Biochemist: The target is a bacterial tautomerase, with this sequence: MAYIEIFPKSAAAQAQLTECCAQLMEMLQDAVRSVFKVPEHDIIIELDQCKVLAFNASAVRAAAVPDVAIKVSTSDVELRPEFQALCDQIVSGWNAQFGDSLGVEVWVSVIEAWGCNLSFD

The starting nanobody, numbered sequentially along its chain, is: QVQLQESGGGLVQAGGSLRLSCAASGRTTSIFAMGWFRQAPGKEREFVAAIGMLGGVTKYVDSVKGRFTISRDNSKNTVYLEMNSLKPEDTAVYYCGAITIVTDKWLDPEEYNYWGQGTQVTVSS

Predicted starting complex, target first:
């Protein structure tokens, strides 16, 4: 299973991503399928509707605040060697589409999870 | 599967204008980028212009910059090539292509998974 959370950092970025959400979903699904070899039905993608309350001052001064952050999570520790390749593919596809108009930051992590309705087979 | 249909070609005098259209059908949400290529008799297929289907990035061959404009209407799954200040050397069959994989190599015809049948553009002097 792969879980993708998309965090636009402004209302303008959120509106832009909402307008192309079907194509955005296809791009991210393609990246995860090709790199992680995870089937489409095991990929969850959410476009977040959050408000940013604070940015760290050093990132603002350096113009290093991304317009969008993408967090990819997997429960499969065996995929760690593929994390850099996934980051590279998402960033490459993103930059091909948005260039300098929307900056992106991609984080990939392993999740350990416990829950009442969660299955770890 | 994606199907592409070009339209809008024809005969025009030098200095004139044409607008080409490429309508996509089928699994159009899988299209990452669309582009225009052209092929004159006895020559290889040449990149003209491309546009990303998610963002606003466009690419042009140097010989058409300032004269040609690529645009899209995603609600109609259609890409347009507005060609102005046409020259006899712009005479070719124009092909629409679509990329369905994640790549930034939009100038490379080998990256395009689907092609239209082409539309003839003829520019007379």
């Amino acid at each position: 299973m792969a879980y993708i959370e998309i965090f636009p950092k402004s209302a303008a970025a959120q509106a832009q991503l909402t307008e192309c959400c079907a194509q955005l979903m296809e791009m991210l699904q393609d990246a995860v399928r090709s790199v992680f070899k995870v089937p489409e039905h095991d990929i969850i993608i959410e476009l977040d509707q959050c408000k940013v309350l604070a940015f760290n001052a050093s990132a603002v001064r350096a113009a290093a605040v991304p317009d969008v952050a993408i967090k990819v999570s997997t429960s499969d520790v065996e995929l760690r060697p593929e994390f850099q390749a996934l980051c590279d593919q998402i960033v490459s596809g993103w930059n091909a589409q948005f260039g300098d108009s929307l900056g992106v930051e991609v984080w990939v992590s392993v999740i350990e999870a416990w829950g009442c309705n969660l299955s770890f087979d | 599967q994606v199907q592409l249909q070009e339209s809008g070609g024809g005969l025009v005098q030098a200095g004139g204008s044409l607008r080409l259209s490429c309508a996509a059908s089928g699994r159009t949400t899988s299209i990452f980028a669309m582009g225009w290529f052209r092929q004159a008799p006895g020559k290889e297929r040449e990149f003209v212009a491309a546009i990303g289907m998610l963002g606003g990035v466009t690419k042009y061959v140097d010989s058409v910059k300032g004269r040609f404009t690529i645009s899209r209407d995603n609600s109609k799954n259609t890409v347009y090539l507005e060609m102005n200040s046409l020259k006899p050397e712009d005479t070719a069959v124009y092909y629409c292509g679509a990329i369905t994989i994640v790549t930034d190599k939009w100038l490379d015809p080998e990256e395009y998974n689907y092609w239209g049948q082409g539309t003839q553009v003829t520019v007379s002097s």

Structural biologist: Every structure and every effect on binding discussed here is a computer prediction, not a measurement.

Biochemist: What does p.Trp106Met do in the nanobody's CDR3?

Structural biologist: Predicted binding is much weaker, so the starting design stays as the parent. Trp106 rests against the target's Ala96, whereas the methionine variant has no reliable placement on the target. A flexible chain may be a poor substitute for a flat ring that covers alanine or supports the loop.

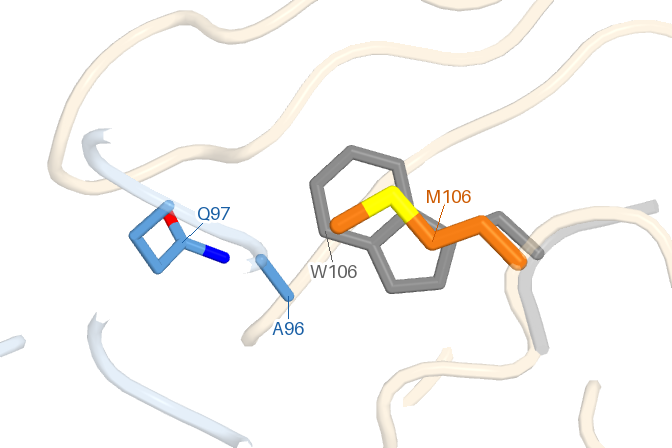
Close-up of p.Trp106Met near the target's Ala96 and Gln97, with the old side chain gray, the new one orange and target residues blue. Each close-up shows one of several predicted models, with close polar atoms joined by dashes; the text goes by what most predictions agree on, which may be fewer bonds.

Biochemist: And p.Val57His, in CDR2?

Structural biologist: It comes out ahead in the prediction and becomes the parent. Valine touches the target's Ala96, Gln97 and Phe98; histidine touches Gln97, keeping the backbone-to-backbone hydrogen bond to it. The binder's Leu54 gains contact with target Cys20, while its Val102 loses target Met27. A polar ring may suit this helix end, though the contacts don't clearly explain the gain.

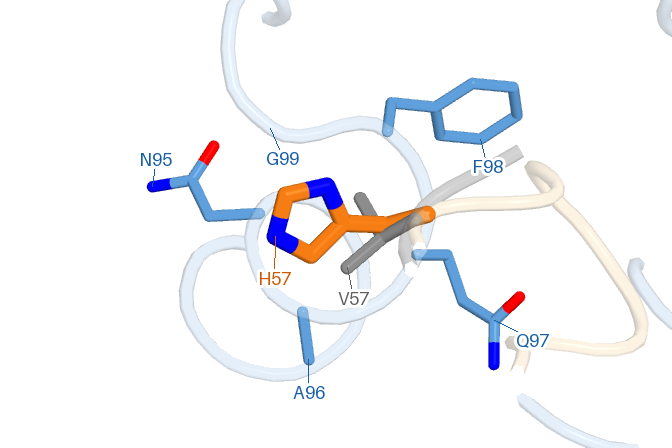
Close-up of p.Val57His with target residues Asn95 to Gly99.

Biochemist: How does p.Gly52Ala fare, in the same loop?

Structural biologist: This is a better predicted binder, and we carry it forward. Glycine only grazes the target's Gln97, while alanine's methyl sits against it. The binder gives up Met53's backbone hydrogen bond and His57's packing with that glutamine. The methyl plausibly compensates by filling a small gap or steadying the loop.

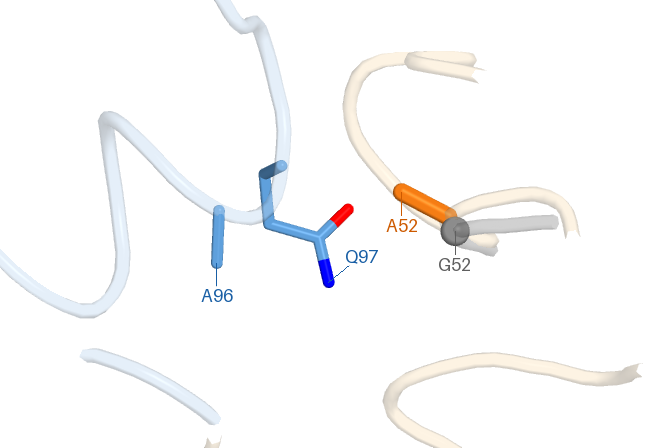
Close-up of p.Gly52Ala beside the target's Ala96 and Gln97.

Biochemist: What about p.Ser30Lys, in CDR1?

Structural biologist: Predicted binding is about the same, so the parent keeps serine. Serine hardly reaches the target's Glu26, whereas lysine lies against it and forms a salt bridge. Such a pair can bring little net benefit, since both charges give up some water and the long side chain loses freedom.

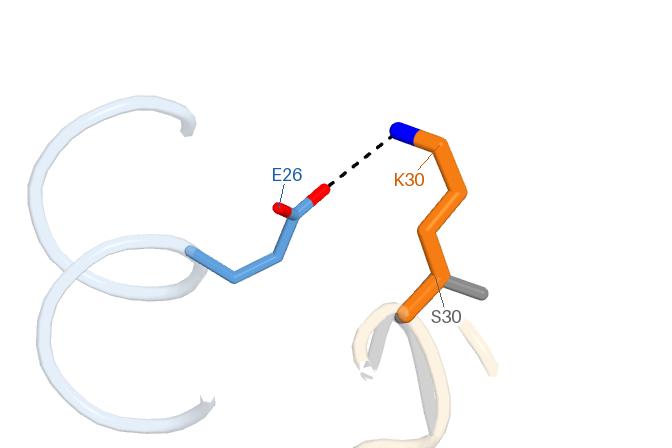
Close-up of p.Ser30Lys with the target's Glu26.

Biochemist: Nearby, what happens with p.Phe32Leu?

Structural biologist: The variant falls far behind in the prediction and is dropped. Phenylalanine spans two helical stretches of the target, touching Met27 on one and Gly93, Ala96 and Gln97 on the other. Leucine retains only Met27 and the backbone hydrogen bond to Gln97. It seems too small to bridge them, and new contacts from the binder's Val102 to target Met27 and Asp30 don't compensate.

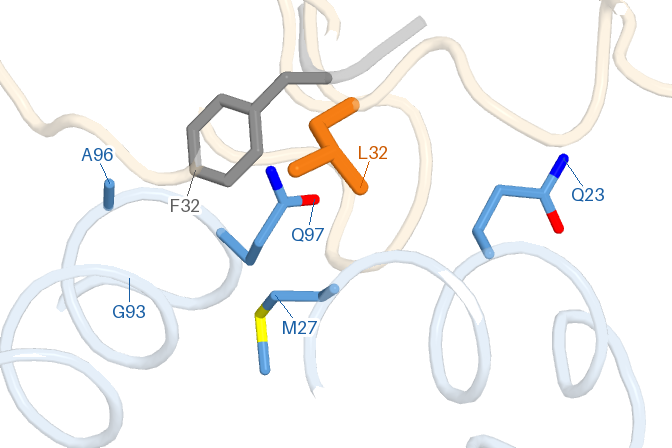
Close-up of p.Phe32Leu among the target's Met27, Gly93, Ala96 and Gln97.

Biochemist: Back in CDR2, what does p.Gly56Ala give?

Structural biologist: A much poorer predicted binder, which we set aside. Gly56 makes a backbone-to-backbone hydrogen bond with the target's Gln97, and with alanine no dependable complex emerges. Glycine allows backbone angles that other residues resist, so even a methyl may distort this turn.

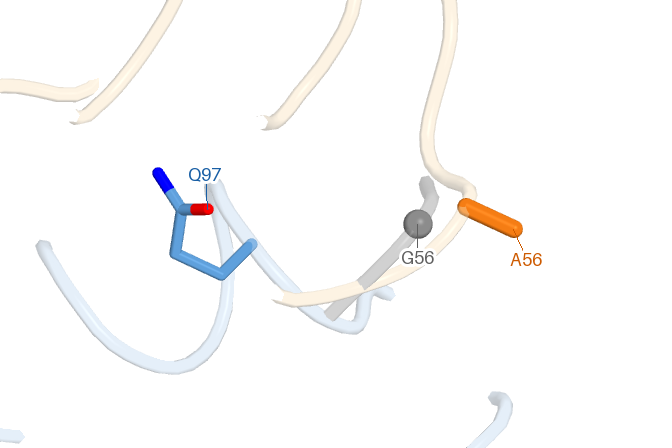
Close-up of p.Gly56Ala next to the target's Gln97.

Biochemist: And its neighbor, with p.Gly55Phe?

Structural biologist: Predicted binding is far weaker, and the parent stands. Gly55 also hydrogen-bonds to the target's Gln97 through its backbone, while the phenylalanine variant finds no convincing position. The ring could crowd the target, or the turn could need glycine here too.

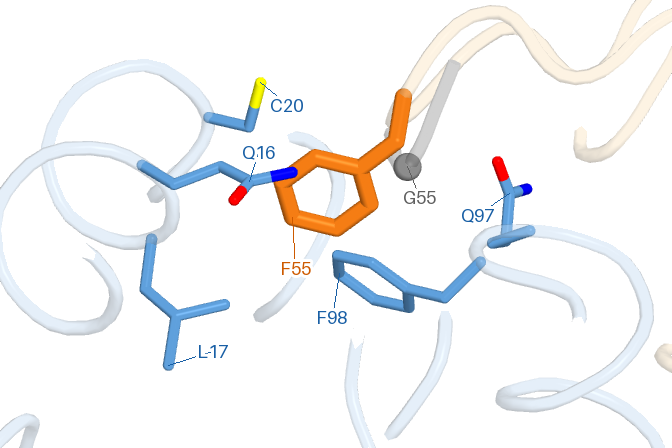
Close-up of p.Gly55Phe with the target's Gln16, Leu17, Cys20, Gln97 and Phe98.

Biochemist: What comes of p.Phe32Trp in CDR1?

Structural biologist: It comes out well behind in the prediction, so phenylalanine stays. Tryptophan keeps the target's Met27, Gly93 and Gln97, including the backbone hydrogen bond, but loses Ala96. The binder's Leu54 also comes away from target Met27. Since both a smaller and a larger residue fail, this site appears to select for shape as well as hydrophobicity.

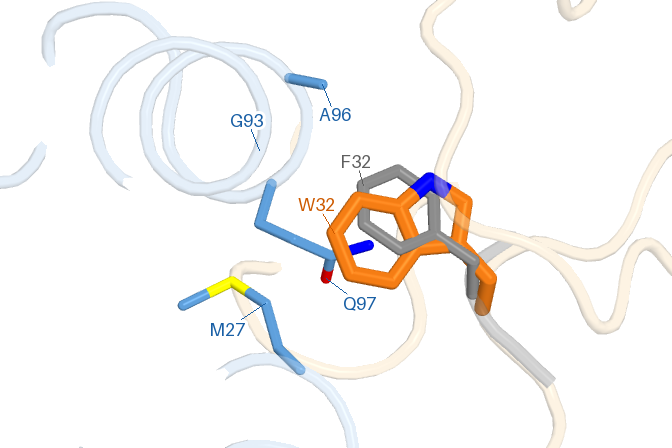
Close-up of p.Phe32Trp among the target's Met27, Gly93, Ala96 and Gln97.

Biochemist: How does p.Ser30Lys/p.Val102Ile do, across CDR1 and CDR3?

Structural biologist: Predicted binding is stronger, and both edits enter the parent. Valine only brushes the target's Met27 and Gly93, whereas isoleucine nestles against Met27, Ala31 and Gln89. The binder's Lys30 forms its salt bridge with target Glu26 but also lies near the like-charged Arg33. Lysine alone made little difference, which points to isoleucine's extra nonpolar reach, though that edit is not tested alone.

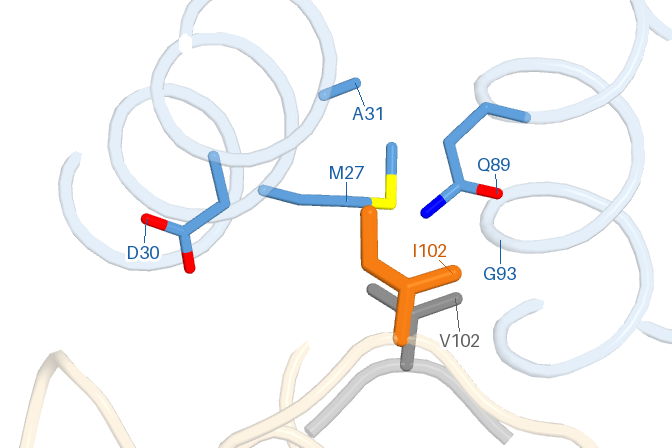
Close-up of p.Val102Ile with the target's Met27, Asp30, Ala31, Gln89 and Gly93.

Biochemist: What about p.Trp106Phe in CDR3?

Structural biologist: It comes out level in the prediction, and the parent keeps tryptophan. Either ring lies against the target's Ala96. Given the methionine result, an aromatic face seems to matter here, while tryptophan's extra size seems dispensable.

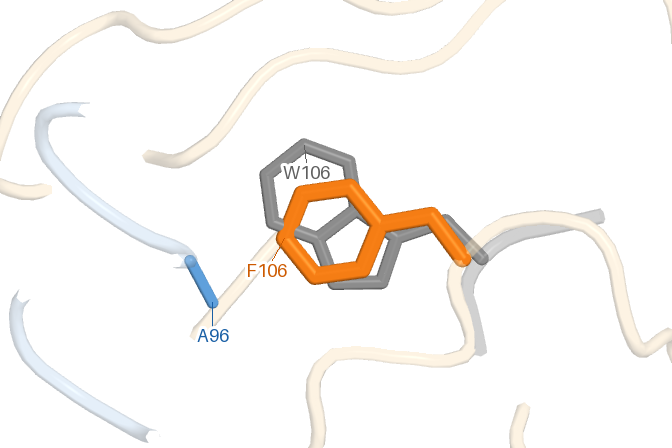
Close-up of p.Trp106Phe beside the target's Ala96.

Biochemist: And p.Leu107Glu, one residue along?

Structural biologist: Predicted binding is essentially unchanged, and the edit isn't kept. Neither leucine nor glutamate makes lasting contact with the target, which probably explains why such a large chemical change is tolerated.

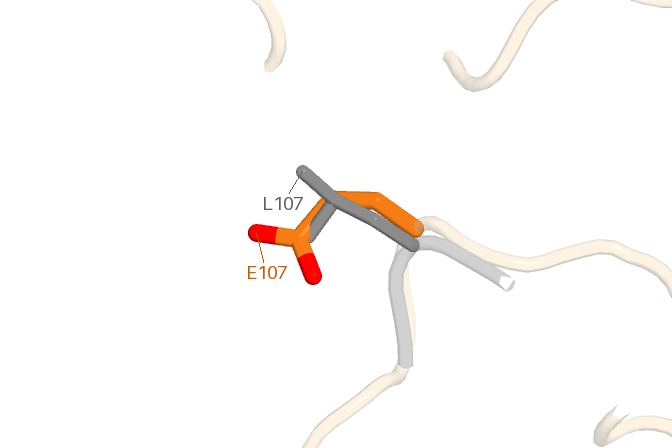
Close-up of p.Leu107Glu, with no target residue near enough to draw.

Biochemist: What does p.Ala52Gly/p.Gly55Leu do to CDR2?

Structural biologist: It makes a far poorer predicted binder and is discarded. In the parent, Ala52 touches the target's Gln97 and Gly55 hydrogen-bonds to it; the variant has no trustworthy docked arrangement. Either edit could contribute, since one removes a helpful methyl and the other adds bulk where phenylalanine already fared badly.

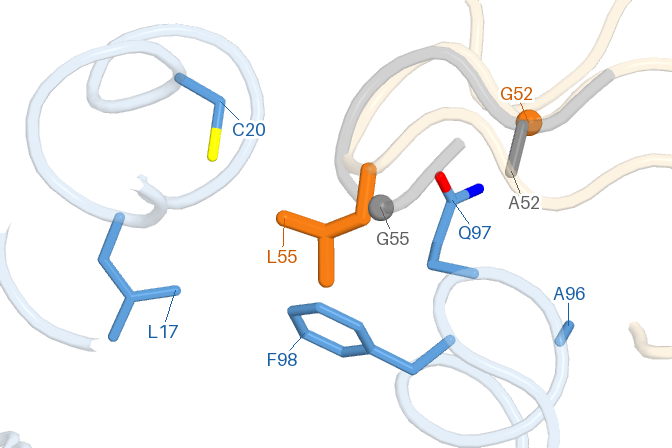
Close-up of p.Ala52Gly/p.Gly55Leu with the target's Leu17, Cys20, Ala96, Gln97 and Phe98.

Biochemist: In that same loop, how about p.Ala52Pro/p.Leu54Met?

Structural biologist: Predicted binding is much weaker, so neither edit is kept. Proline still touches the target's Gln97, and methionine keeps all of leucine's target partners: Cys20, Gln23, Leu24, Met27, Gln97 and Phe98. However, the binder's Gly55 changes how it bonds to Gln97, and its Phe32 loses target Gly93 and Ala96. Proline's rigidity or methionine's different shape may shift the binder, but the two can't be separated.

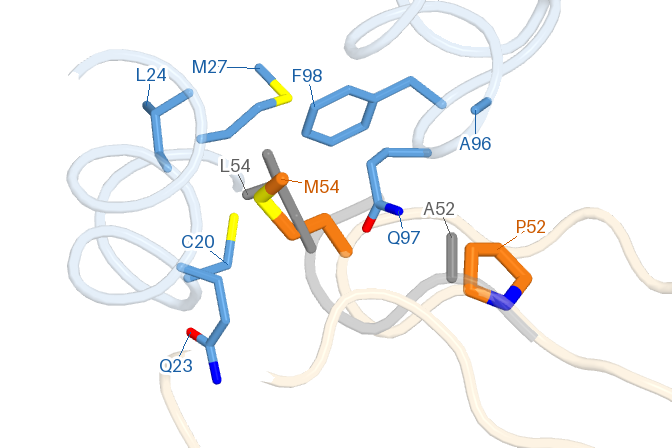
Close-up of p.Ala52Pro/p.Leu54Met with the target's Cys20, Gln23, Leu24, Met27, Gln97 and Phe98.

Biochemist: What is the effect of p.Thr103Phe in CDR3?

Structural biologist: It lands far behind in the prediction, and threonine stays. Threonine skims the target's Ala96, and phenylalanine makes no consistent target contact. Meanwhile the binder's Phe32 leaves target Gly93, Ala96 and Gln97 and picks up Glu26. The new ring seems to disturb an important neighbor without offering anything itself.

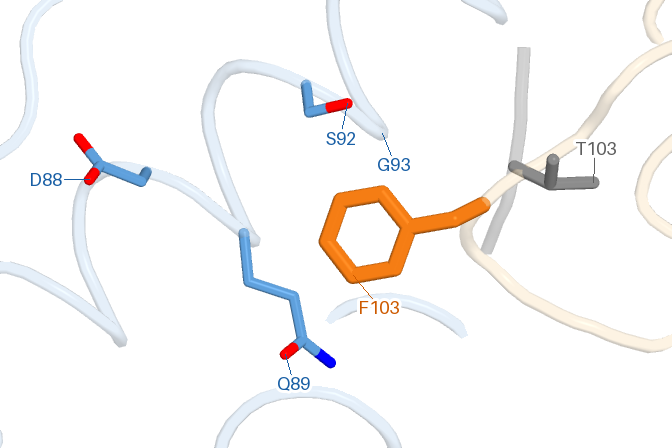
Close-up of p.Thr103Phe near the target's Asp88, Gln89, Ser92 and Gly93.

Biochemist: And p.Met53Glu/p.Gly56Asp in CDR2?

Structural biologist: This is a much poorer predicted binder, and it goes no further. The parent's Met53 lightly touches the target's Cys20, Gln23 and Gln97, and its Gly56 bonds to Gln97's backbone. The variant cannot be placed with confidence. Losing Gly56 may suffice, judging by alanine there, though acids beside this uncharged patch could also be costly.

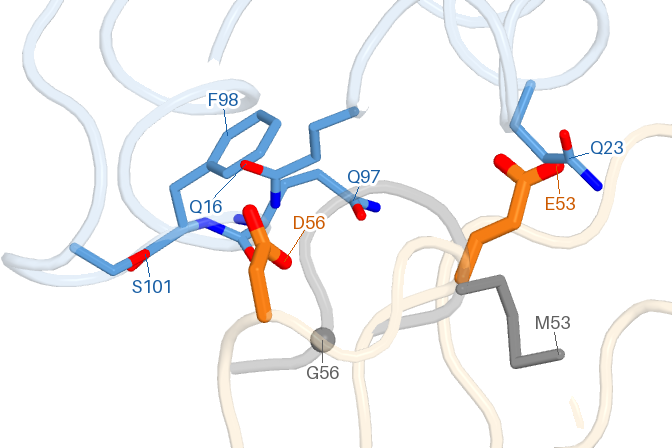
Close-up of p.Met53Glu/p.Gly56Asp laid onto the parent's pose, with the target's Gln16, Gln23, Gln97, Phe98 and Ser101.

Biochemist: What does p.Ala52Gly do by itself?

Structural biologist: Predicted binding is weaker, so alanine remains. Glycine leaves only a glancing contact with the target's Gln97, although the binder's Met53 regains its backbone hydrogen bond and His57 its packing there. This mirrors the earlier gain and supports the methyl's value. The loss is milder than with p.Ala52Gly/p.Gly55Leu, suggesting that leucine did harm of its own.

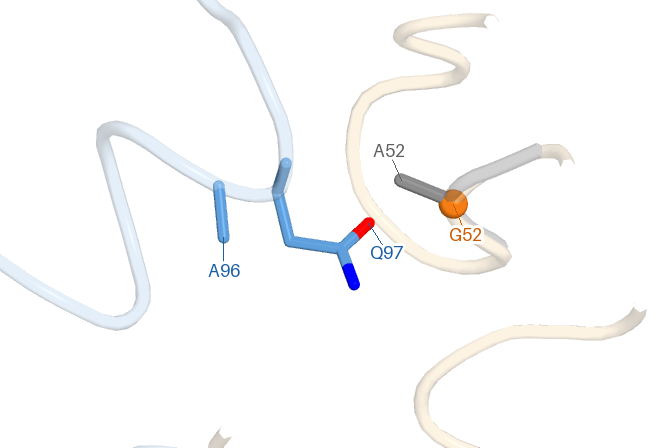
Close-up of p.Ala52Gly beside the target's Ala96 and Gln97.

Biochemist: How does p.Leu54Ile/p.Thr103Pro turn out, across CDR2 and CDR3?

Structural biologist: It trails far behind in the prediction and is rejected. Isoleucine loses leucine's contact with the target's Leu24, and proline only grazes target Ala96 and Gln97. The binder's Phe32 again trades target Gly93, Ala96 and Gln97 for Glu26, despite new backbone bonds from binder Met53 and Gly55 to Gln97. That shift resembles p.Thr103Phe, but either edit could be responsible.

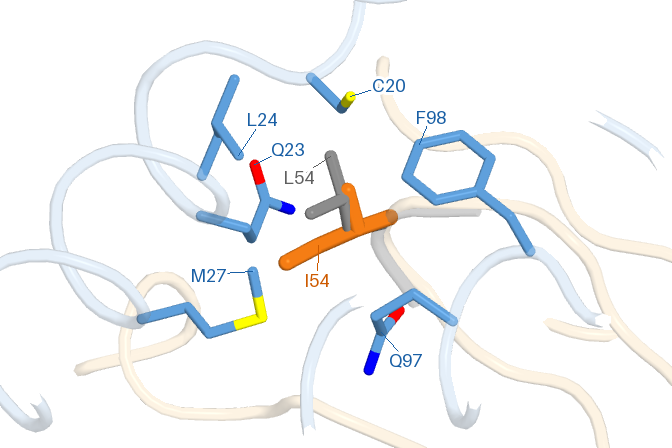
Close-up of p.Leu54Ile among the target's Cys20, Gln23, Leu24, Met27, Gln97 and Phe98.

Biochemist: And p.Ile102His in CDR3?

Structural biologist: Predicted binding drops sharply, so isoleucine stays. Histidine holds on to the target's Met27 but loses Ala31 and Gln89. The binder's Phe32 also loses target Gly93, while its Gly55 gains a bond to Gln97's backbone. A flat, polar ring probably fits this spot less well than a branched hydrocarbon.

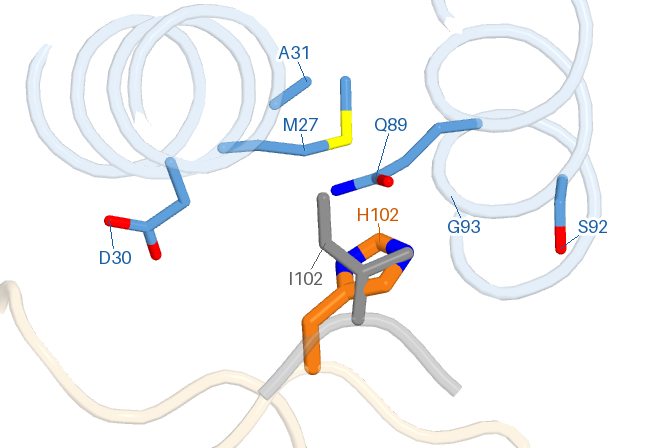
Close-up of p.Ile102His with the target's Met27, Asp30, Ala31, Gln89 and Gly93.

Biochemist: Which design is best overall?

Structural biologist: The one carrying p.Ser30Lys/p.Gly52Ala/p.Val57His/p.Val102Ile. Its predicted binding is much stronger than the starting design's, although the modelled interface is only moderately certain. Its sequence is: QVQLQESGGGLVQAGGSLRLSCAASGRTTKIFAMGWFRQAPGKEREFVAAIAMLGGHTKYVDSVKGRFTISRDNSKNTVYLEMNSLKPEDTAVYYCGAITIITDKWLDPEEYNYWGQGTQVTVSS

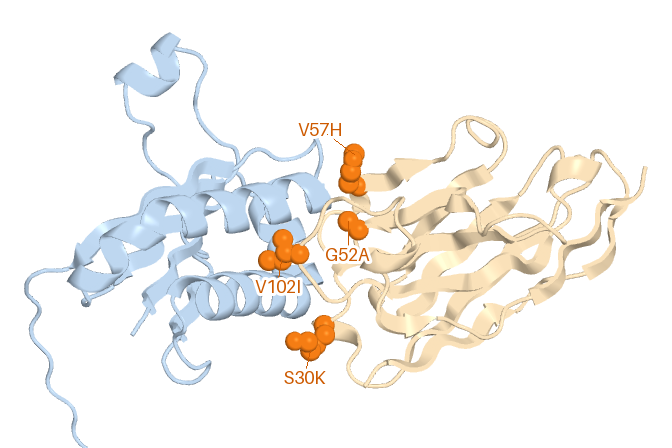
The whole final complex, with the target pale blue, the binder pale orange and side chains that differ from the start shown as orange spheres.

Biochemist: So what does this target want from a binder?

Structural biologist: The predictions favor close-fitting nonpolar side chains around the target's Met27, together with backbone hydrogen bonds to its Gln97. On the binder, that means phenylalanine at 32 to bridge the helices, isoleucine at 102 to reach target Ala31 and Gln89, and an aromatic ring at 106 over target Ala96. Leu54 makes broad contact and looks worth keeping, though it is only ever changed alongside other edits.

Around it, the binder's CDR2 does best in the predictions with alanine at 52, glycines at 55 and 56, and histidine at 57. Lysine at binder position 30 appears optional, and position 107 accepts a charge.

Avoid side chains on those glycines, leucine or tryptophan at 32, histidine at 102, bulk at 103 and methionine at 106. Above all, the predictions favor keeping the binder's Phe32 seated against the target's Gly93 and Ala96: every variant that loses either contact is a much poorer predicted binder, even when it gains contacts elsewhere.